The binder covered a mostly helical surface of the Pseudomonas terminase small subunit, where exposed aromatic and aliphatic side chains lay beside charged ones.

Target sequence: MAANKRQASQPSDWDAQLARNTELFFEADRLEQAAYDIIGTSLADAAAWLRFTEAKQVADAKRTEAYQDLMRIRRAMEQERADPRPPKTAEQKKPDGT

Starting minibinder: SLIEKMLKALDKLPDSEDVREFKRELRRAEREDASDEELIERLAKLPYSPAIQSALDRLAQDLAKEGNIEDAKVVLEILKAMSEERRKRR

The predicted pose of the binder on its target:
């Protein structure tokens, strides 16, 4: 919803999307650390190994999500470079929309 | 030895610069008769590789399933230290 209100396609918008994507990778790293913390105190406990496996799968899924988001962003940036629109036609070049 | 088991696990991976560097550090640590603590510290500073991490995750699980809890613990401590080093670099 918020992204539709801005309607700005500028380098700062790509910077914001890349920053949010970086936070997805941070979250994946946090989930991974939490998974290793599960097993680090209970090495002989079979239930802890099951919980570790499940937690690692959640972390890996988040990392896949972050990677797919990054590829989407890079693809969109690449398409904009290949077909840059002149800003002076029917639309005024507006800043971030305040 | 644990280092030989780790080298075997890495042999299953496609050859890459990261895999070669990891193997080189393992062989160096073996020659120097490094302690487990020294091994953990050295390997944690190596570049992140999802393939290496996945291979070592599997190795740790296999070792624990075989009842070799001591070796599994060292592998897990390496993996945990690697994750902490990556987080600190951000």
């Amino acid at each position: 919803m918020a992204a539709n209100k801005r309607q700005a396609s500028q380098p700062s918008d790509w910077d914001a999307q890349l920053a949010r994507n970086t936070e997805l990778f941070f979250e994946a790293d946090r989930l991974e650390q939490a998974a290793y913390d599960i097993i680090g105190t209970s090495l002989a406990d079979a239930a802890a190994w099951l919980r570790f496996t499940e937690a690692k799968q959640v972390a890996d899924a988040k990392r896949t999500e972050a990677y797919q988001d990054l590829m989407r962003i890079r693809r969109a940036m690449e398409q904009e470079r290949a077909d840059p629109r002149p800003p002076k036609t029917a639309e005024q070049k507006k800043p971030d929309g305040t | 030895s644990l280092i030989e088991k780790m080298l075997k696990a890495l042999d299953k991976l496609p050859d890459s610069e990261d895999v070669r560097e990891f193997k080189r550090e393992l062989r160096r640590a073996e020659r120097e008769d490094a302690s487990d603590e020294e091994l953990i510290e050295r390997l944690a500073k190596l570049p992140y590789s999802p393939a290496i991490q996945s291979a070592l995750d599997r190795l740790a699980q296999d070792l624990a399933k075989e009842g070799n809890i001591e070796d599994a613990k060292v592998v897990l401590e390496i993996l945990k230290a690697m994750s902490e080093e990556r987080r600190k670099r951000r």

All structures here were computed, and each effect reflects how a prediction rated the interface, with nothing measured.

The binder's fourth and fifth helices made most of the contact. Its Q53 and D57 hydrogen-bonded to target Y36, while Q61, A64, I69, K73 and L76 lay against a hydrophobic patch formed by target I39, L43 and W49. Each mutant was built on the best design so far, called the template.

## Mutant 1: S54R and L79I

With S54R and L79I, predicted binding came out much stronger than for the starting design. Binder S54 had made no steady contact, whereas the longer arginine just reached target D60, possibly drawn by its negative charge. I79 rested on target Y36 as leucine had, and that ring gained contact with binder L76 while losing K80. These modest shifts did not reveal which mutation mattered more. Both were carried into the new template.

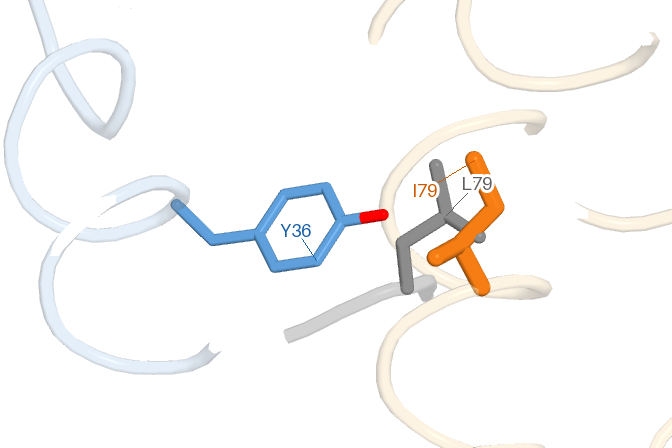
L79I beside target Y36, with the old side chain gray, the new one orange and target residues blue. The close-ups each come from a single predicted structure, whose polar contacts are dashed; only those that persist from model to model count as bonds in the text.

## Mutant 2: Q61L and I79Y

When Q61L and I79Y were applied, modelled binding weakened sharply, and the binder could not be placed reliably. In the template, Q61 had lain against target W49 and hydrogen-bonded to target T53, a bond leucine cannot make. Tyrosine at 79 may also have been too bulky beside target Y36, where leucine and isoleucine had both fitted. The template was retained.

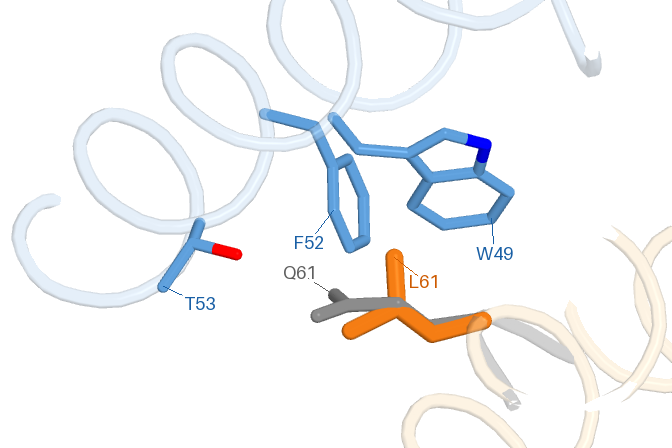
Q61L laid onto the template's pose, with target W49, F52 and T53.

## Mutant 3: D57S and L76E

Against the target, the D57S and L76E mutant was predicted to perform far worse than the template, with no dependable binding position. Binder D57 had hydrogen-bonded to target Y36, touched target F52 and formed a salt bridge with target K56; serine lacks its charge and reach. Glutamate at 76 put a charge where leucine had nestled among target Y36, I39, L43 and W49. Either could have been costly, and both were dropped.

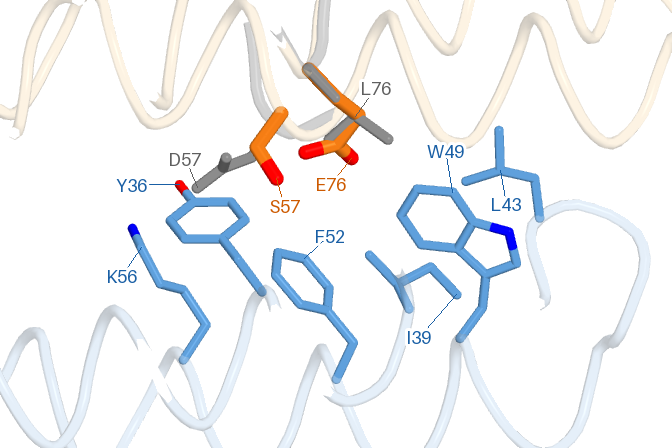
L76E and D57S laid onto the template's pose, with target Y36, I39, L43, W49, F52 and K56.

## Mutant 4: Y48W and K73R

With Y48W and K73R, computed binding came out about equal to the template's. Binder Y48, in a loop, had leaned on target R63, and tryptophan did not keep that contact. R73 lay against target L43 as lysine had, plausibly because both have a flexible hydrocarbon stem. The template stayed unchanged.

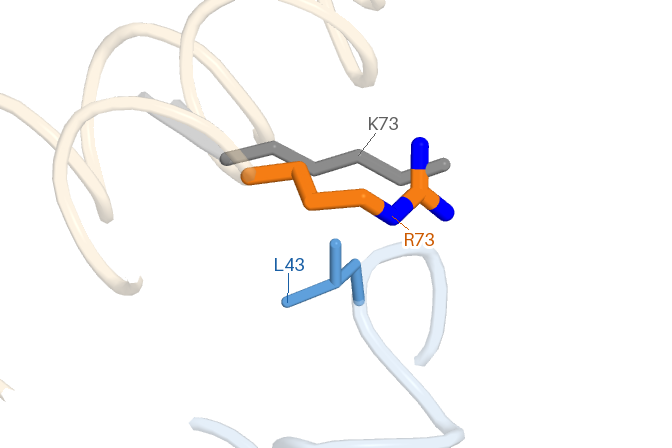
K73R beside target L43.

## Mutant 5: Y48H and R90K

When Y48H and R90K were applied, predicted binding fell steeply and the placement became uncertain. Histidine replaced the ring that had met target R63, and lysine replaced a terminal arginine that only grazed target F25 and F26. Since the R63 contact had vanished without evident cost in mutant 4, these contacts did not explain so large a loss. Neither mutation was kept.

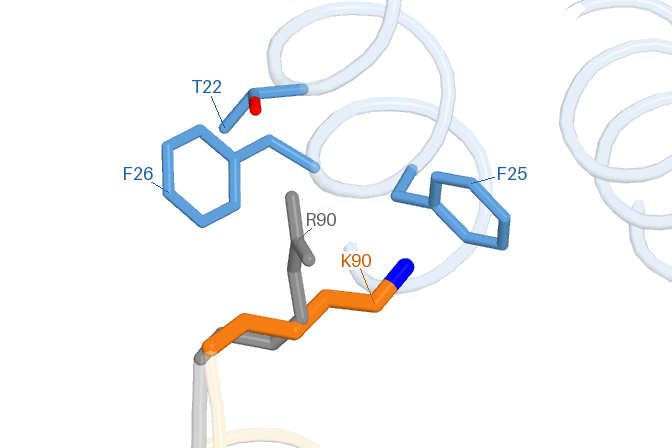
R90K laid onto the template's pose, with target T22, F25 and F26.

## Mutant 6: I69K and R86Y

The I69K and R86Y mutant was expected to perform far worse than the template, and no trustworthy complex emerged. Binder I69 had covered target L43 and A44, a nonpolar spot that may suit a long, charged lysine poorly. Tyrosine at 86 removed a possible repulsion with target R63, but also gave up the charge that paired with target E32. The pair was discarded.

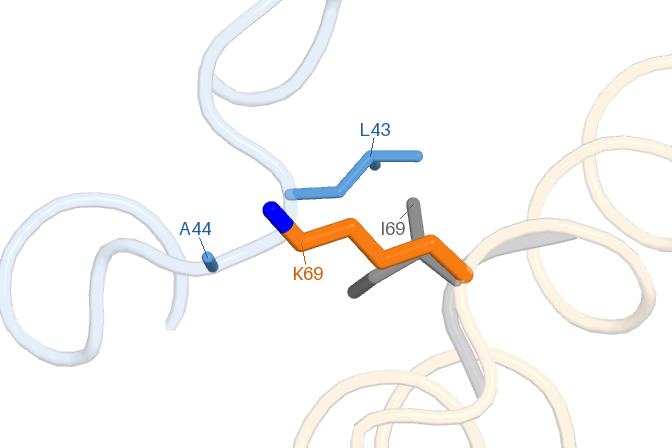
I69K laid onto the template's pose, with target L43 and A44.

## Mutant 7: K73Y and R87K

With K73Y and R87K, modelled binding came out much weaker, without a reliable pose. Lysine and arginine at binder position 73 had both fitted against target L43, where a rigid ring might not. R87 had rested on target D29, and lysine kept the charge but lost the broad guanidinium group. The template stood.

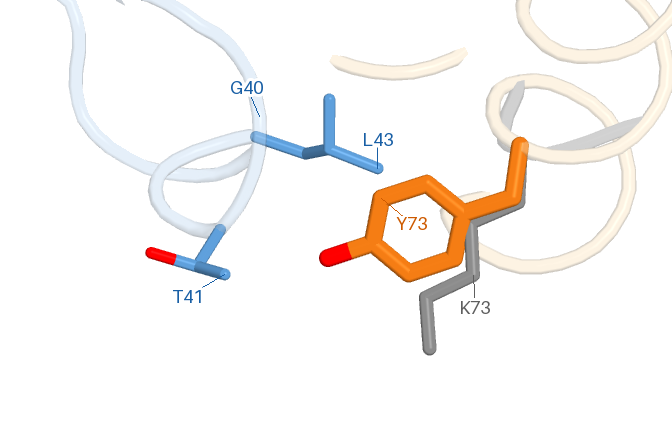
K73Y laid onto the template's pose, with target G40, T41 and L43.

## Mutant 8: K73R and R87Q

When K73R and R87Q were applied, predicted binding weakened. R73 still touched target L43 and Q87 still touched target D29, but binder Y48 lost target R63 and binder D57 lost target F52. Because K73R had seemed harmless in mutant 4, removing a positive charge near D29 was the likelier cause, although it was never tested alone. Both mutations were set aside.

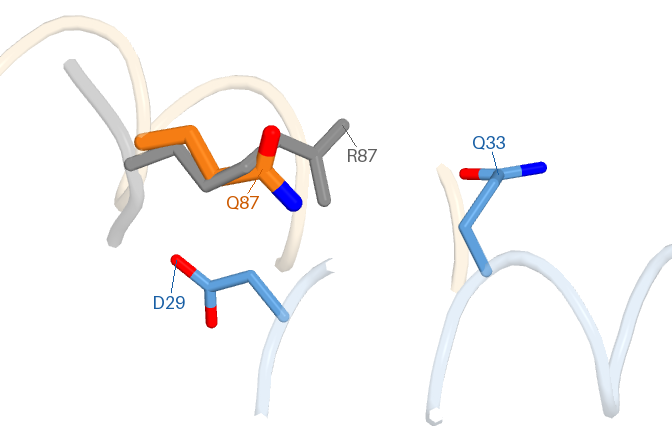
R87Q beside target D29 and Q33.

## Mutant 9: Q53I and A60V

Against the target, the Q53I and A60V mutant fared far worse than the template in the prediction, which found no convincing placement. Binder Q53 had hydrogen-bonded to target E32 and Y36, and an isoleucine side chain can bond to neither. Binder A60 had just brushed target W49, perhaps leaving little room for valine. Neither mutation went forward.

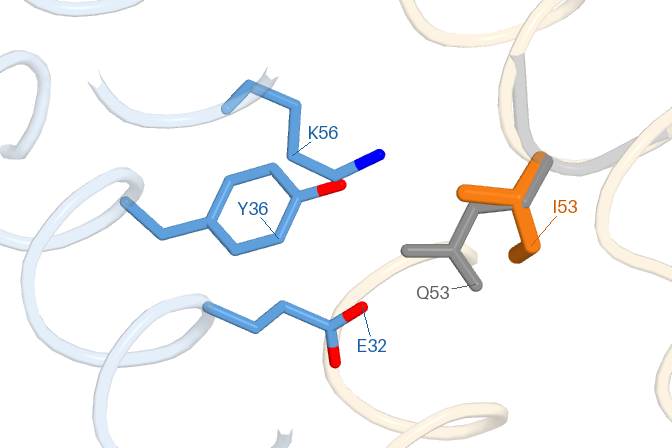
Q53I laid onto the template's pose, with target E32, Y36 and K56.

## Mutant 10: A60V and A64L

With A60V and A64L, computed binding came out far weaker, and the binder's position was unresolved. Both binder alanines had faced target W49, with A64 in firmer contact. Enlarging them may have held the helix away from the tryptophan: added hydrophobic bulk helps only where there is space for it. The template kept its alanines.

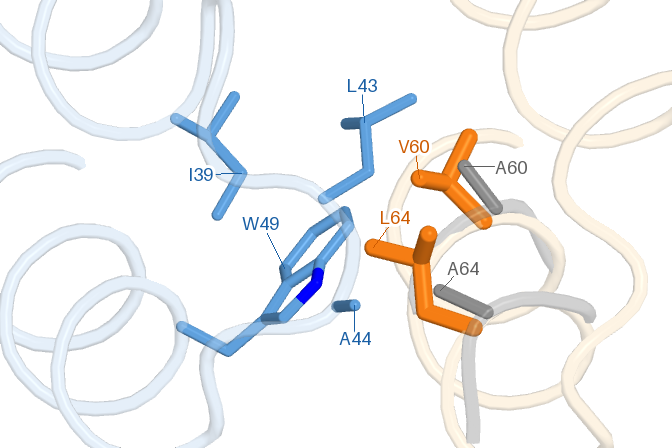
A64L and A60V laid onto the template's pose, with target I39, L43, A44 and W49.

## Mutant 11: S83Y and R90S

When S83Y and R90S were applied, expected binding dropped greatly, leaving no credible pose. Binder S83 had hydrogen-bonded to target E32. Tyrosine also has a hydroxyl, but carries it much farther from the backbone, probably too far for the same bond. R90S shortened a side chain that had only skimmed target F25 and F26. The mutant was abandoned.

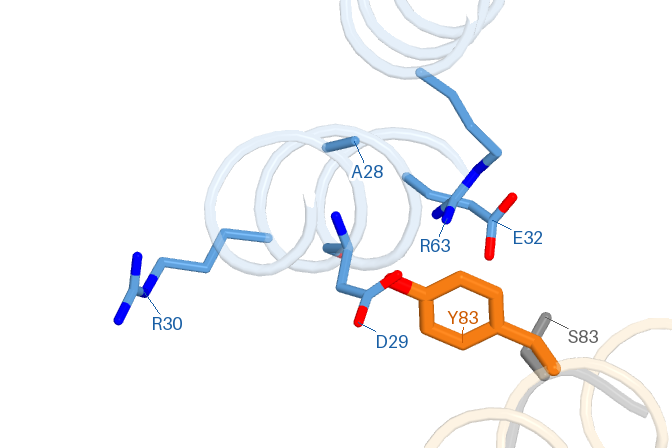
S83Y laid onto the template's pose, with target A28, D29, R30, E32 and R63.

## Mutant 12: P50Q and I69T

The P50Q and I69T mutant was predicted to perform better than the template. Binder P50 had made no steady contact, but glutamine lay against target D60 and hydrogen-bonded to its backbone. Binder R54 now formed a salt bridge with that aspartate, and binder R90 settled onto target F25. T69, compact and uncharged, kept the contact with target L43 while giving up A44. The bonds around D60 offered a plausible explanation, though the mutations were not separated. This mutant became the template.

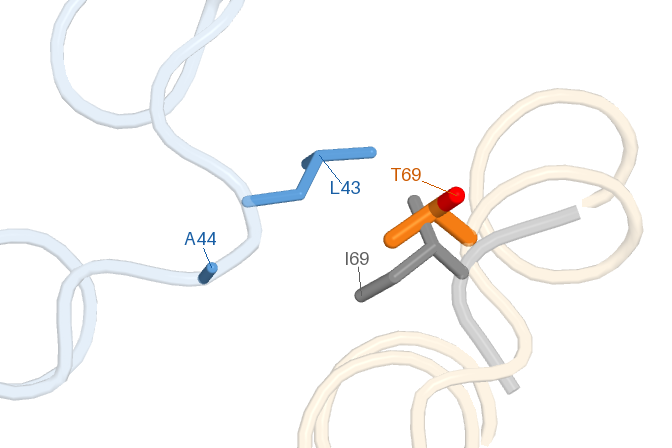
I69T beside target L43 and A44.

## Mutant 13: L76Y and K80R

With L76Y and K80R, predicted binding came out much weaker than for the new template, and the binder adopted a different pose. L76 had sat on target Y36 and I39, whereas tyrosine met target Y36, W49 and F52. K80 had lacked a steady partner, but arginine touched target Y36, I39 and G40 and hydrogen-bonded to the G40 backbone. New contacts thus did not guarantee a better interface, perhaps because the larger ring displaced the helix. The template was unchanged.

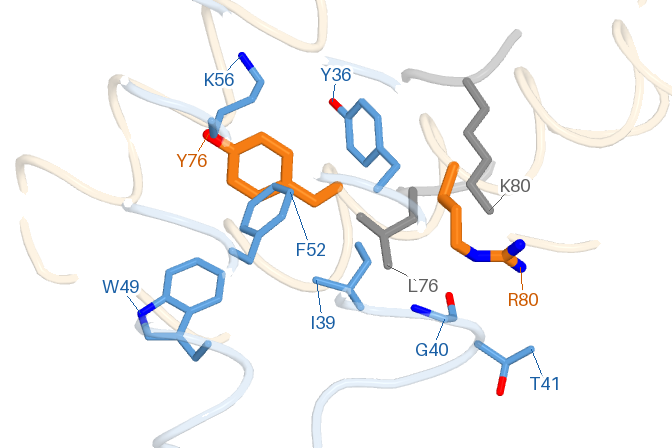
L76Y and K80R with target Y36, I39, G40, T41, W49, F52 and K56.

## Mutant 14: L76Q and R86Q

When L76Q and R86Q were applied, modelled binding weakened severely, and no dependable pose remained. Glutamine at binder position 76 brought a polar amide to target Y36 and I39, while at 86 it removed the charge needed for the salt bridge to target E32. Either might have accounted for the loss, and neither was kept.

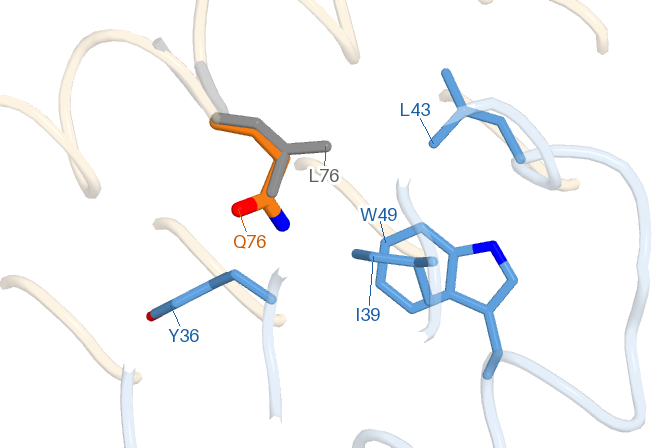
L76Q laid onto the template's pose, with target Y36, I39, L43 and W49.

## Mutant 15: Q53N and L76G

Against the target, the Q53N and L76G mutant was computed to do far worse than the template, with its placement in doubt. Asparagine kept the amide of binder Q53 but, being shorter, may not have reached target E32 and Y36. Glycine removed the side chain covering target Y36 and I39, and also tends to destabilize helices. Both were dropped.

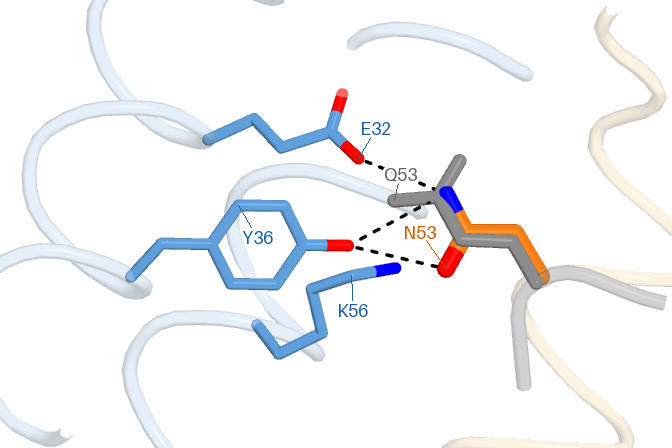
Q53N with target E32, Y36 and K56.

## Mutant 16: A60D and L76V

With A60D and L76V, expected binding came out far weaker, and the binder had no reliable position. Aspartate at binder position 60 placed a charge next to target W49. Valine kept position 76 hydrophobic but may have fallen short of target Y36 and I39. The template was retained.

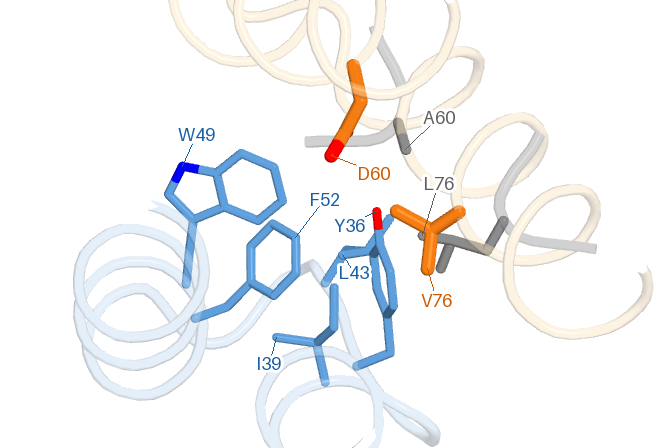
L76V and A60D with target Y36, I39, L43, W49 and F52.

## Mutant 17: K65M and K80R

When K65M and K80R were applied, predicted binding strengthened. Binder K65 had made no steady contact, whereas methionine lay across target A44 and A46, whose methyl groups suit a flexible nonpolar partner. R80, like the lysine before it, found no steady partner. Binder Q50 gained a hydrogen bond to target T64, and binder R90 lost its touch on target F26. The contacts pointed toward methionine without isolating it, and the tolerance of K80R here cast suspicion on L76Y in mutant 13. Both mutations were kept.

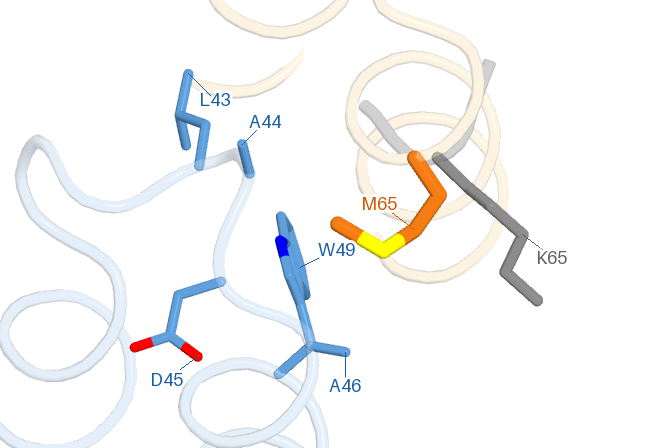
K65M with target L43, A44, D45, A46 and W49.

## What the predictions favored

Mutant 17 was the best design overall, carrying P50Q, S54R, K65M, I69T, L79I and K80R. Its interface was modelled with confidence, and its predicted binding was far better than at the start.

Final minibinder: SLIEKMLKALDKLPDSEDVREFKRELRRAEREDASDEELIERLAKLPYSQAIQRALDRLAQDLAMEGNTEDAKVVLEIIRAMSEERRKRR

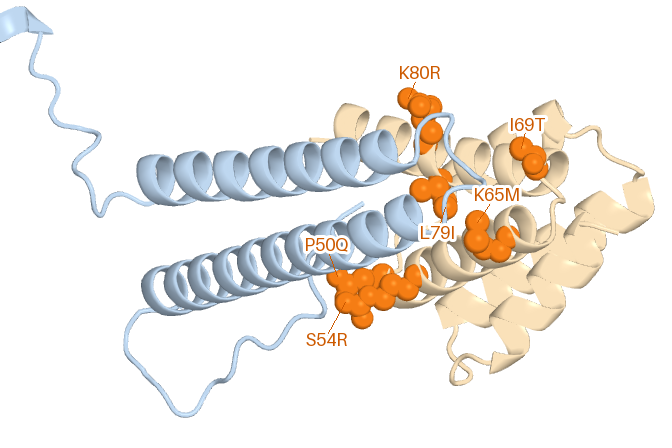
The whole final complex, with the target pale blue, the binder pale orange and side chains that differ from the start as orange spheres.

Since mutations came in pairs, the preferences at single positions remained inferences. The predictions favored aliphatic binder side chains on the target's hydrophobic patch: leucine at 76 against Y36 and I39, isoleucine at 79 against Y36, methionine at 65 over A44 and A46, and small alanines at 60 and 64 facing W49. Binder Q61 also lay on target W49, while a compact, uncharged residue at 69 and lysine or arginine at 73 suited target L43.

Around that patch, they favored polar groups with the right reach. Binder Q53 bonded to target E32 and Y36, D57 to target Y36 and K56, and S83 and R86 to target E32. Binder Q50 and R54 engaged target D60, with Q50 also reaching target T64.

The changes to avoid were those recurring in mutants predicted to bind worse: replacing binder L76, enlarging the alanines facing target W49, putting tyrosine at 73, 79 or 83, and removing or shortening the polar partners of target E32, Y36 and K56. Mutants that replaced binder R87 or R90 also lost ground, for less clear reasons.